Engineer: The target is a STAS/SEC14 domain-containing protein from Asticcacaulis sp. AC460.

Target sequence: MSLVSVTVDETRRLITVRLIGNEPGQVYVDQALANYDRIDQPWRYNRLIDLRQYRGFMALSEIEQVGRYWAKRMVGRIERPRIALLTRDPLAHARIRSVGAMFTDIHFRAFKSRREAMDWLAEMEAAV

Starting minibinder: GPRRHRFYITLPGGGEAVIDAAVPDDEILERIFDFLFIVAENPRRFATPDDVRAAFRAAFPDA

Predicted structure:
């Protein structure tokens, strides 16, 4: 079974990507990227990547594809969106810590709790 | 204007349902996410985007 849901919440300026099932990671990457292309100015939105119902394995090369996509979309943009990864998988939490430097100046964090992720995504940028 | 969420839902067969809905709070959003999990679990029942849209309208008539 598989389903990808990409949801745009204009009130929160939030894109939520939900992956469901255990298909190969490339299937989910292809579908997510195609959906990001449908969103006008997607760099203006924070992202929640909800993996709580995902039981597959995302290869490092697939994570890098997503990173390269956003690196291109962020060229010349001043926005610095926050990206929250929602999962209880400790391997995913460890991988976020080790690959975080591969994504440019973005705020990238893993969370086990949707409430904590949403609280963090709603924070004002303190640097201003 | 009303706060709208747009859902881009990709089915196992590659079909895509696009749903615009009024989502006034997170409780309604979580119910929609539960609905999407049911869609994922029942591919024969939700074989086409039209099946998903019809079931969504029935489950969330005010959205």
């Amino acid at each position: 079974m598989s389903l990808v849901s990409v949801t745009v919440d204009e009130t929160r300026r939030l894109i939520t990507v939900r992956l469901i099932g255990n298909e190969p990671g490339q299937v989910y990457v292809d579908q997510a990227l195609a959906n990001y292309d449908r969103i006008d100015q997607p760099w203006r939105y924070n992202r929640l990547i909800d993996l709580r119902q995902y039981r597959g394995f995302m290869a490092l090369s697939e994570i890098e594809q997503v990173g390269r996509y956003w690196a291109k979309r962020m060229v010349g943009r001043i926005e610095r969106p926050r990206i929250a990864l929602l999962t209880r998988d400790p391997l995913a939490h460890a991988r976020i810590r080790s690959v975080g430097a591969m994504f440019t100046d973005i705020h990238f964090r893993a969370f086990k709790s949707r409430r904590e992720a949403m609280d963090w995504l709603a924070e004002m940028e303190a640097a201003v | 204007g009303p706060r709208r969420h747009r859902f881009y839902i990709t089915l196992p067969g590659g079909g895509e349902a696009v749903i615009d809905a009024a989502v006034p709070d997170d409780e309604i959003l979580e119910r929609i996410f539960d609905f999407l999990f049911i869609v994922a679990e029942n591919p024969r029942r939700f074989a086409t985007p039209d099946d998903v849209r019809a079931a969504f309208r029935a489950a969330f008539p005010d959205a």

Analyst: All structures and outcomes here are computed predictions, judged at the binding interface, rather than measurements.

Engineer: What does Thr10Tyr do? The threonine, in the binder's first strand, pairs its backbone with target Val4 and rests against Gln31.

Analyst: It ranks lower than the start, which remains the working design. The complex cannot be placed confidently; the ring may be too bulky here.

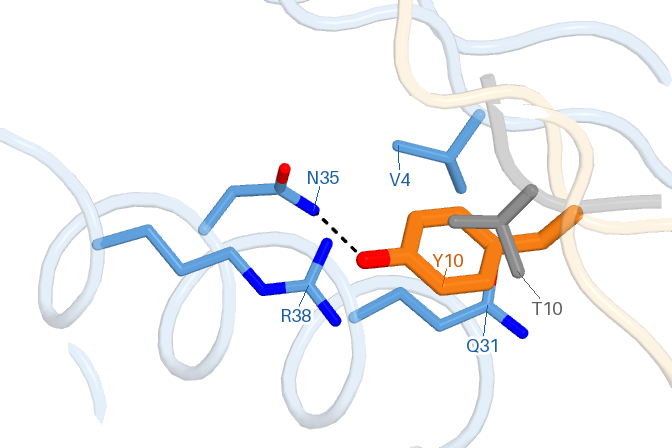
Thr10Tyr near target Val4, Gln31, Asn35 and Arg38, with the old side chain gray, the new one orange and target residues blue. Dashes in these pictures mark polar contacts in a single prediction; only those that persist from model to model count as bonds in the text.

Engineer: And Glu41Tyr, where the binder's first helix grazes target Met1?

Analyst: That is computed to be unfavorable. The pose becomes uncertain, which so faint an original contact doesn't explain.

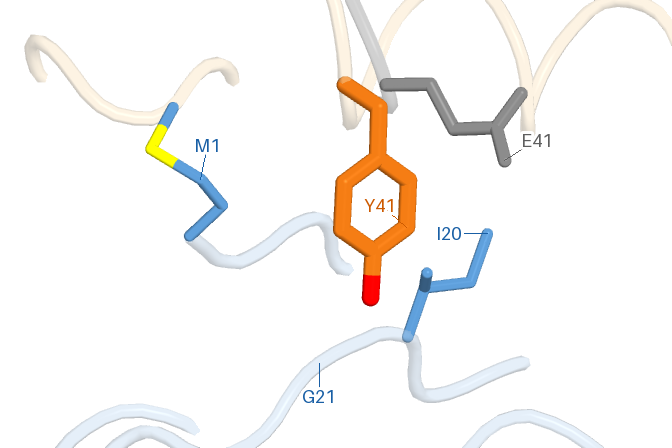
Glu41Tyr near target Met1, Ile20 and Gly21.

Engineer: Leu36 in that helix brushes target Leu3, Ser5 and Ile20. What about Leu36Lys?

Analyst: It ranks far lower, with no reliable pose. Placing a charge in this largely nonpolar patch is probably costly.

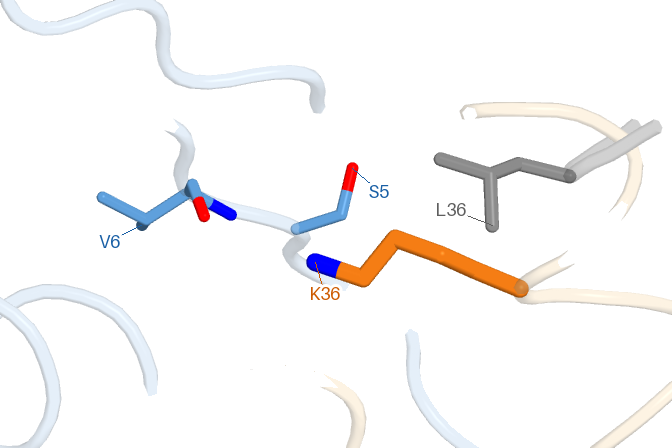
Leu36Lys near target Ser5 and Val6.

Engineer: Phe7Pro replaces a first-strand residue lying against target Thr7.

Analyst: The swap is computed to be strongly unfavorable, and the docking is uncertain. Proline likely distorts the strand between binder Arg6 and Tyr8, both of which pair with the target's backbone.

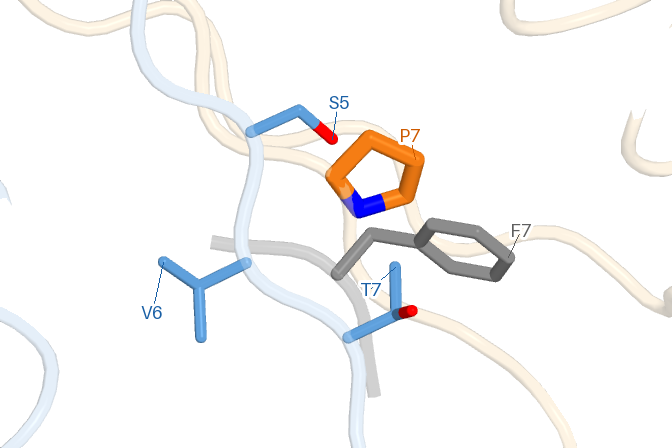
Phe7Pro near target Ser5, Val6 and Thr7.

Engineer: How does Glu41Gln fare, at that light contact with target Met1?

Analyst: It ranks about level and isn't kept. Glutamine sits more fully against Met1, and the charge seems dispensable.

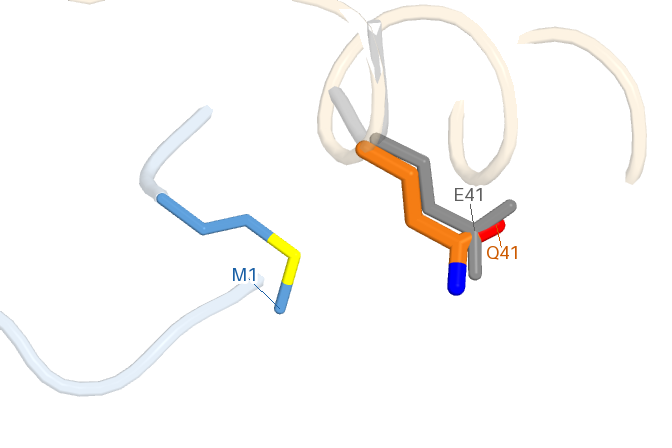
Glu41Gln beside target Met1.

Engineer: Binder Phe33, in the first helix, leans on target Arg18. What happens with Phe33Arg?

Analyst: It ranks lower. No dependable pose emerges, plausibly because the arginines repel.

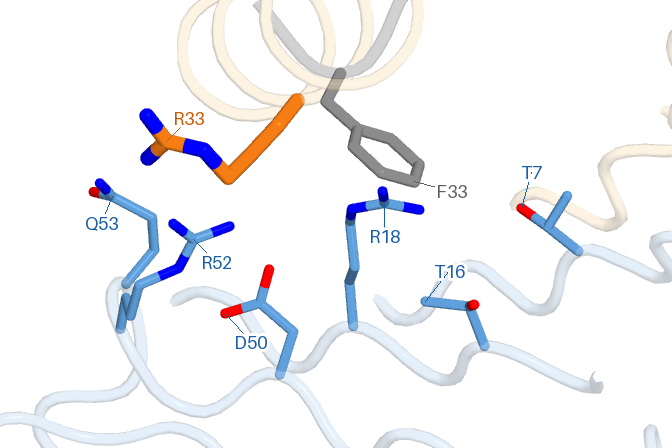
Phe33Arg near target Arg18, Asp50, Arg52 and Gln53.

Engineer: What about Leu36Tyr, replacing the leucine that skims target Leu3, Ser5 and Ile20?

Analyst: It ranks far lower, without a trustworthy pose. Together with lysine, that suggests a tight site suited to a compact nonpolar side chain.

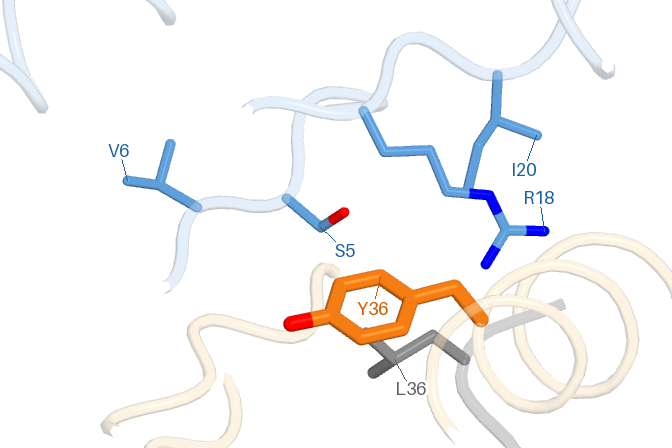
Leu36Tyr near target Ser5, Val6, Arg18 and Ile20.

Engineer: And Phe33Asp, in place of the ring against target Arg18?

Analyst: It is computed to be favorable and becomes the working design. Asp33 forms a salt bridge and a hydrogen bond with Arg18. Given arginine's result, complementary charge is the likely reason, even though target Asp50 is close and binder Glu30 loses its salt bridge to Arg114.

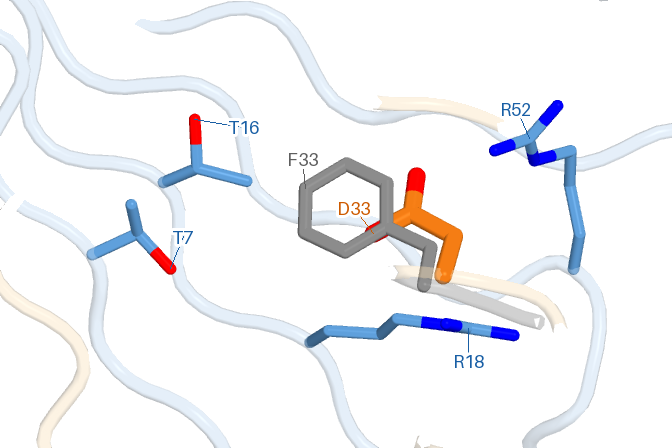
Phe33Asp near target Thr7, Thr16, Arg18 and Arg52.

Engineer: This round is Pro12Gln + Asp26Gln. The loop proline grazes target Ser2, and the first-helix aspartate forms salt bridges with target Arg12 and Arg114.

Analyst: The pair ranks far lower, and its placement is unreliable. Removing the acid may hurt, but the effects can't be separated.

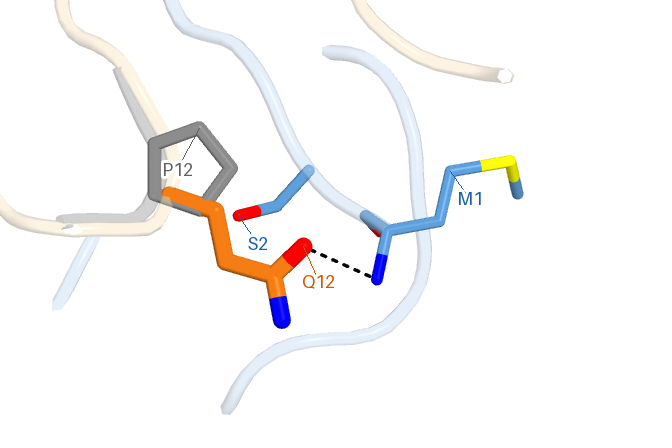
Pro12Gln near target Met1 and Ser2.

Engineer: What does Arg4Pro do? That arginine, early in the first strand, only brushes target Val8, Asp9 and Glu10.

Analyst: It ranks far higher and is carried forward. Pro4 makes a backbone hydrogen bond with Glu10, and binder Arg3 gains a salt bridge to Asp9. Proline may fix the strand's end in a shape suited to pairing, with its carbonyl accepting the bond.

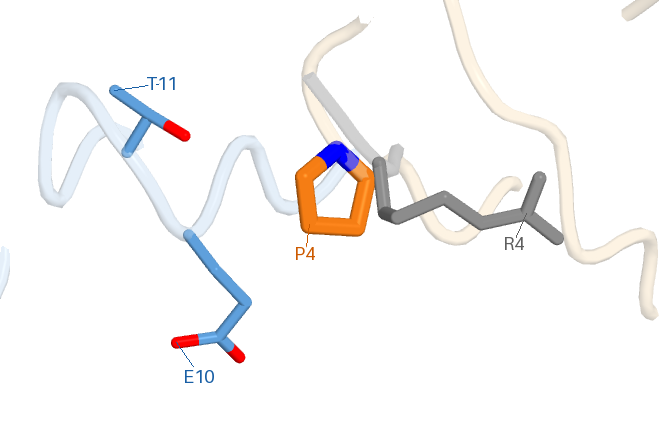
Arg4Pro beside target Glu10 and Thr11.

Engineer: Consider Pro4Tyr + Asp26Tyr, replacing the proline bonded to target Glu10 and the acid paired with Arg12 and Arg114.

Analyst: Together they are computed to be strongly unfavorable. Tyr4 merely skims target Val8, Tyr26 finds no lasting partner, and binder Arg3 loses its bridge to Asp9. Binder Asp33 gains one to Arg52, apparently too little to compensate. Either swap could be responsible.

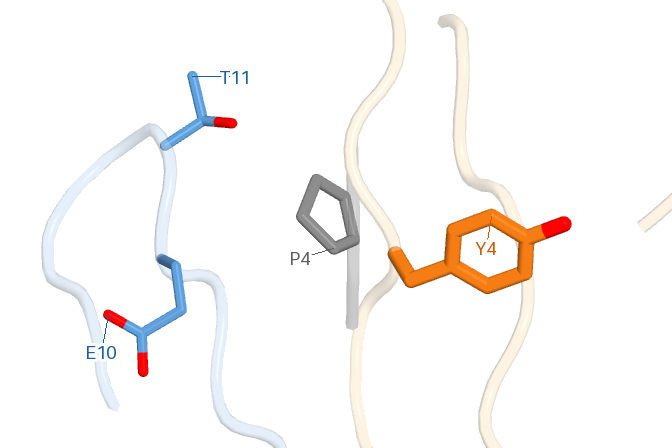
Pro4Tyr beside target Glu10 and Thr11.

Engineer: And Pro12Leu alone, where the binder's loop just reaches target Ser2?

Analyst: It ranks higher and joins the working design. Leu12 pairs its backbone with Ser2 and nestles among target Val4, Glu23, Val27 and Tyr28. Binder Thr10 gains a hydrogen bond to Gln31 and Ala40 one to Met1, while Asp26 loses Arg114. Leucine probably helps by filling a mostly nonpolar pocket and supplying the backbone NH that proline lacks.

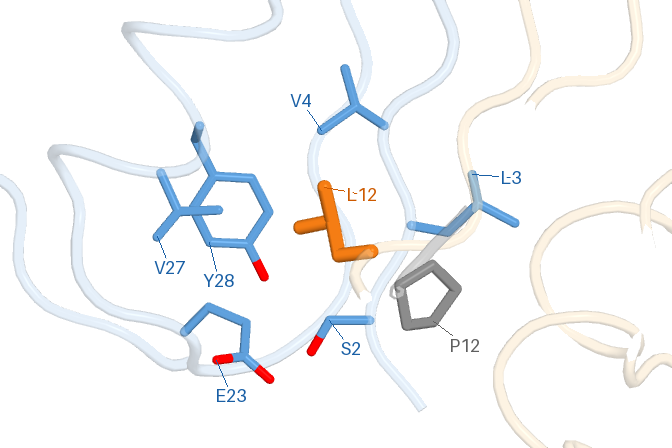
Pro12Leu among target Ser2, Leu3, Val4, Glu23, Val27 and Tyr28.

Engineer: Binder Phe37, in the first helix, covers target Ile20 and Gln53. How does Phe37Asp compare?

Analyst: It is computed to be roughly neutral and isn't adopted. Asp37 forms a salt bridge with target Arg18 and still meets Gln53, but the Ile20 contact and binder Pro4's bond to Glu10 disappear. Gains and losses may cancel.

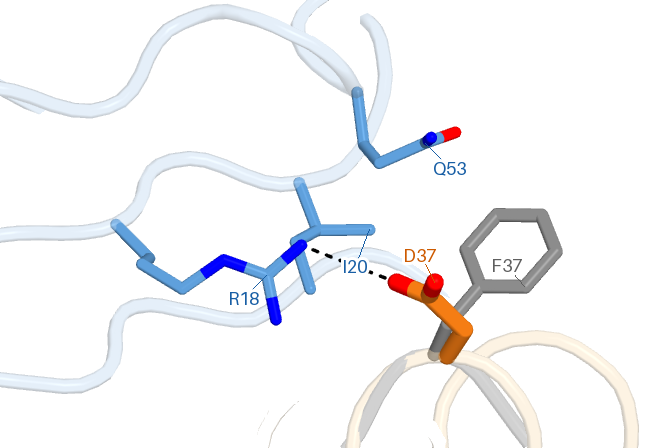
Phe37Asp near target Arg18, Ile20 and Gln53.

Engineer: What about Pro4Tyr + Thr10Asp? The proline bonds to target Glu10, while the threonine bonds to Val4 and Gln31.

Analyst: That ranks far lower. Asp10 keeps the Val4 pairing but loses the Gln31 hydrogen bond, Tyr4 loses the Glu10 bond, and binder Leu12 lets go of Tyr28 and its bond to Ser2. Pro4Tyr has now appeared in two much lower-ranking pairs, which casts suspicion on it without isolating it.

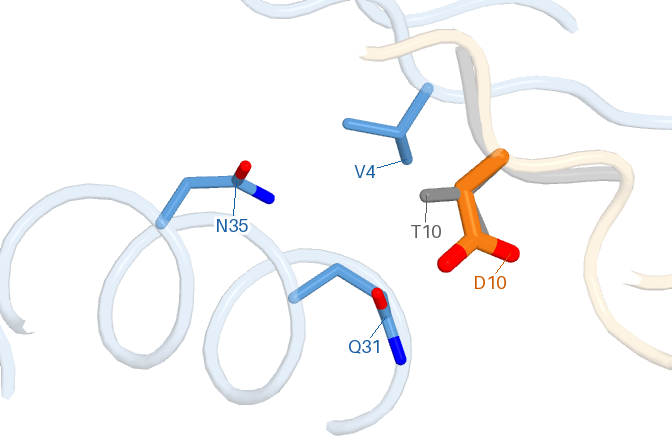
Thr10Asp near target Val4, Gln31 and Asn35.

Engineer: Glu16Val removes a salt bridge between the binder's second strand and target Arg38. What follows?

Analyst: The ranking is essentially unchanged, so Glu16 stays. Valine lies against Arg38, perhaps making up for the bridge. Binder Thr10 shifts its hydrogen bond from Gln31 to Asn35, and Leu12 loses its bond to Ser2.

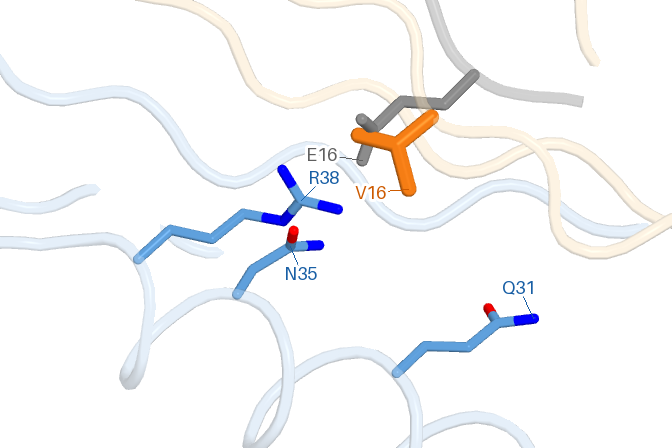
Glu16Val near target Gln31, Asn35 and Arg38.

Engineer: Take Leu36Ile + Phe37Leu. Leu36 lightly touches target Leu3, Ser5, Arg18 and Ile20, and Phe37 meets Ile20 and Gln53.

Analyst: The pair is computed to be favorable, and both swaps carry forward. Ile36 sits firmly against Leu3 and Ser5, while Leu37 retains Gln53. Binder Leu12 gains contact with Leu3 as Ile9 loses it, and Asp33 no longer presses against Arg18. The helix may fit more snugly, though neither swap can take the credit alone.

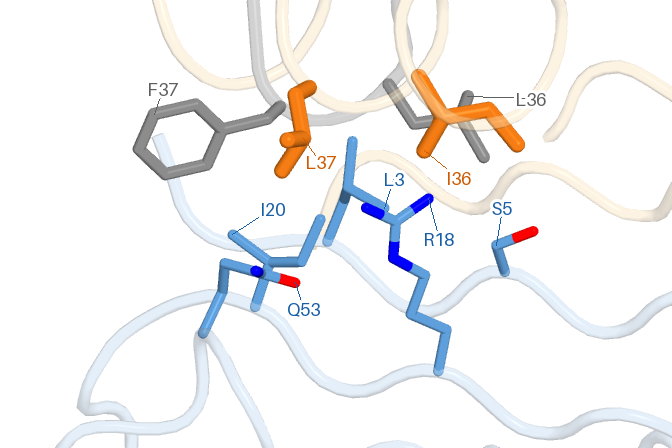
Leu36Ile + Phe37Leu near target Leu3, Ser5, Arg18, Ile20 and Gln53.

Engineer: And Arg6Phe + Leu37His? Binder Arg6 pairs its backbone with target Val8, and Leu37 touches Gln53.

Analyst: They rank far lower. Phe6 keeps the pairing and adds side-chain contact with Val8, and His37 hydrogen-bonds to target Arg18 and Gln53. The strand's start rearranges, with binder Arg3 and His5 contacting Glu10 and Pro4 losing its bond there. These contacts don't clearly explain so large a drop.

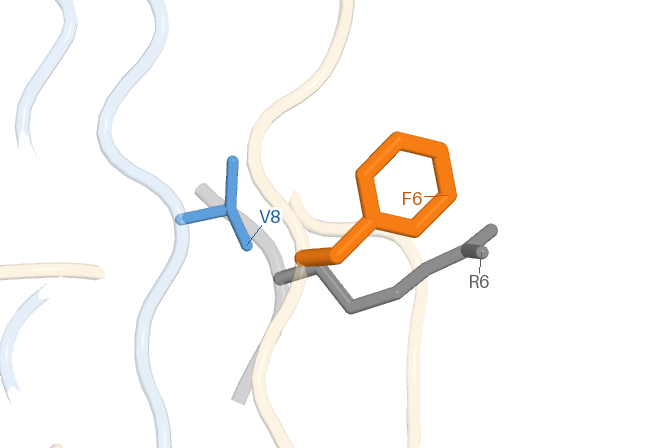
Arg6Phe beside target Val8.

Engineer: What does Glu16Val do to the present working design, where the glutamate still bridges to target Arg38?

Analyst: This time it ranks lower. Valine again lies against Arg38, binder Thr10 gains a bond to Asn35, and Leu11 loses contact with Met1. The earlier neutral result suggests that the salt bridge's value depends on the rest of the binder.

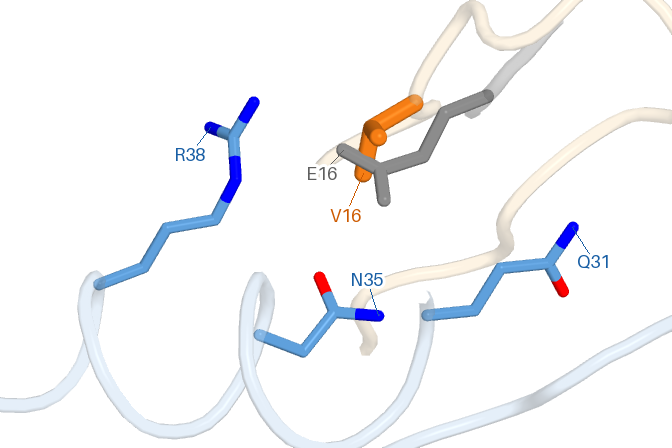
Glu16Val near target Gln31, Asn35 and Arg38.

Engineer: Which design is best overall?

Analyst: The one carrying Arg4Pro + Pro12Leu + Phe33Asp + Leu36Ile + Phe37Leu. It ranks far higher than the start and has a confidently predicted interface.

Its sequence is: GPRPHRFYITLLGGGEAVIDAAVPDDEILERIDDFILIVAENPRRFATPDDVRAAFRAAFPDA

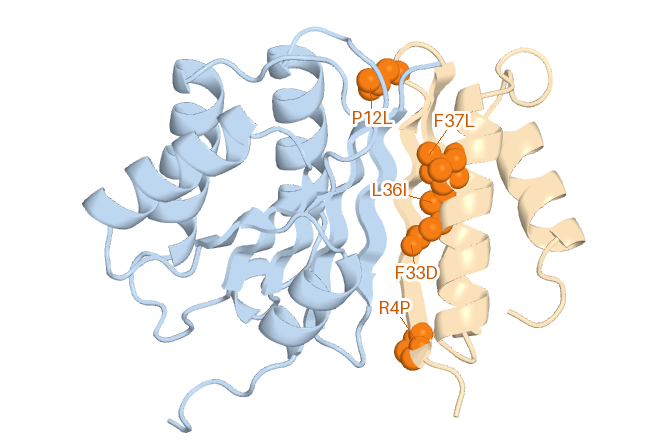
The final complex, with the target pale blue, the binder pale orange and side chains that differ from the start as orange spheres.

Engineer: What does this target want from a binder?

Analyst: The predictions favor a strand running along the target's N-terminal segment, with binder positions 4, 6, 8, 10 and 12 bonded through the backbone to target Glu10, Val8, Val6, Val4 and Ser2. Proline suits position 4, threonine suits 10 beside Gln31, and leucine at 12 fills the pocket by Val4, Val27 and Tyr28.

On the binder's helix, they favor compact nonpolar side chains, with Ile36, Val39 and Ala40 around target Leu3 and Leu37 against Gln53, though position 37 also tolerates aspartate. Acids belong opposite the target's arginines: Asp33 at Arg18 and, on weaker evidence, Glu16 at Arg38 and Asp26 at Arg12.

They disfavor proline mid-strand at 7, tyrosine at 10, 36 or 41, and positive charge at 33 or 36. Extra hydrogen bonds or salt bridges alone don't guarantee a higher ranking.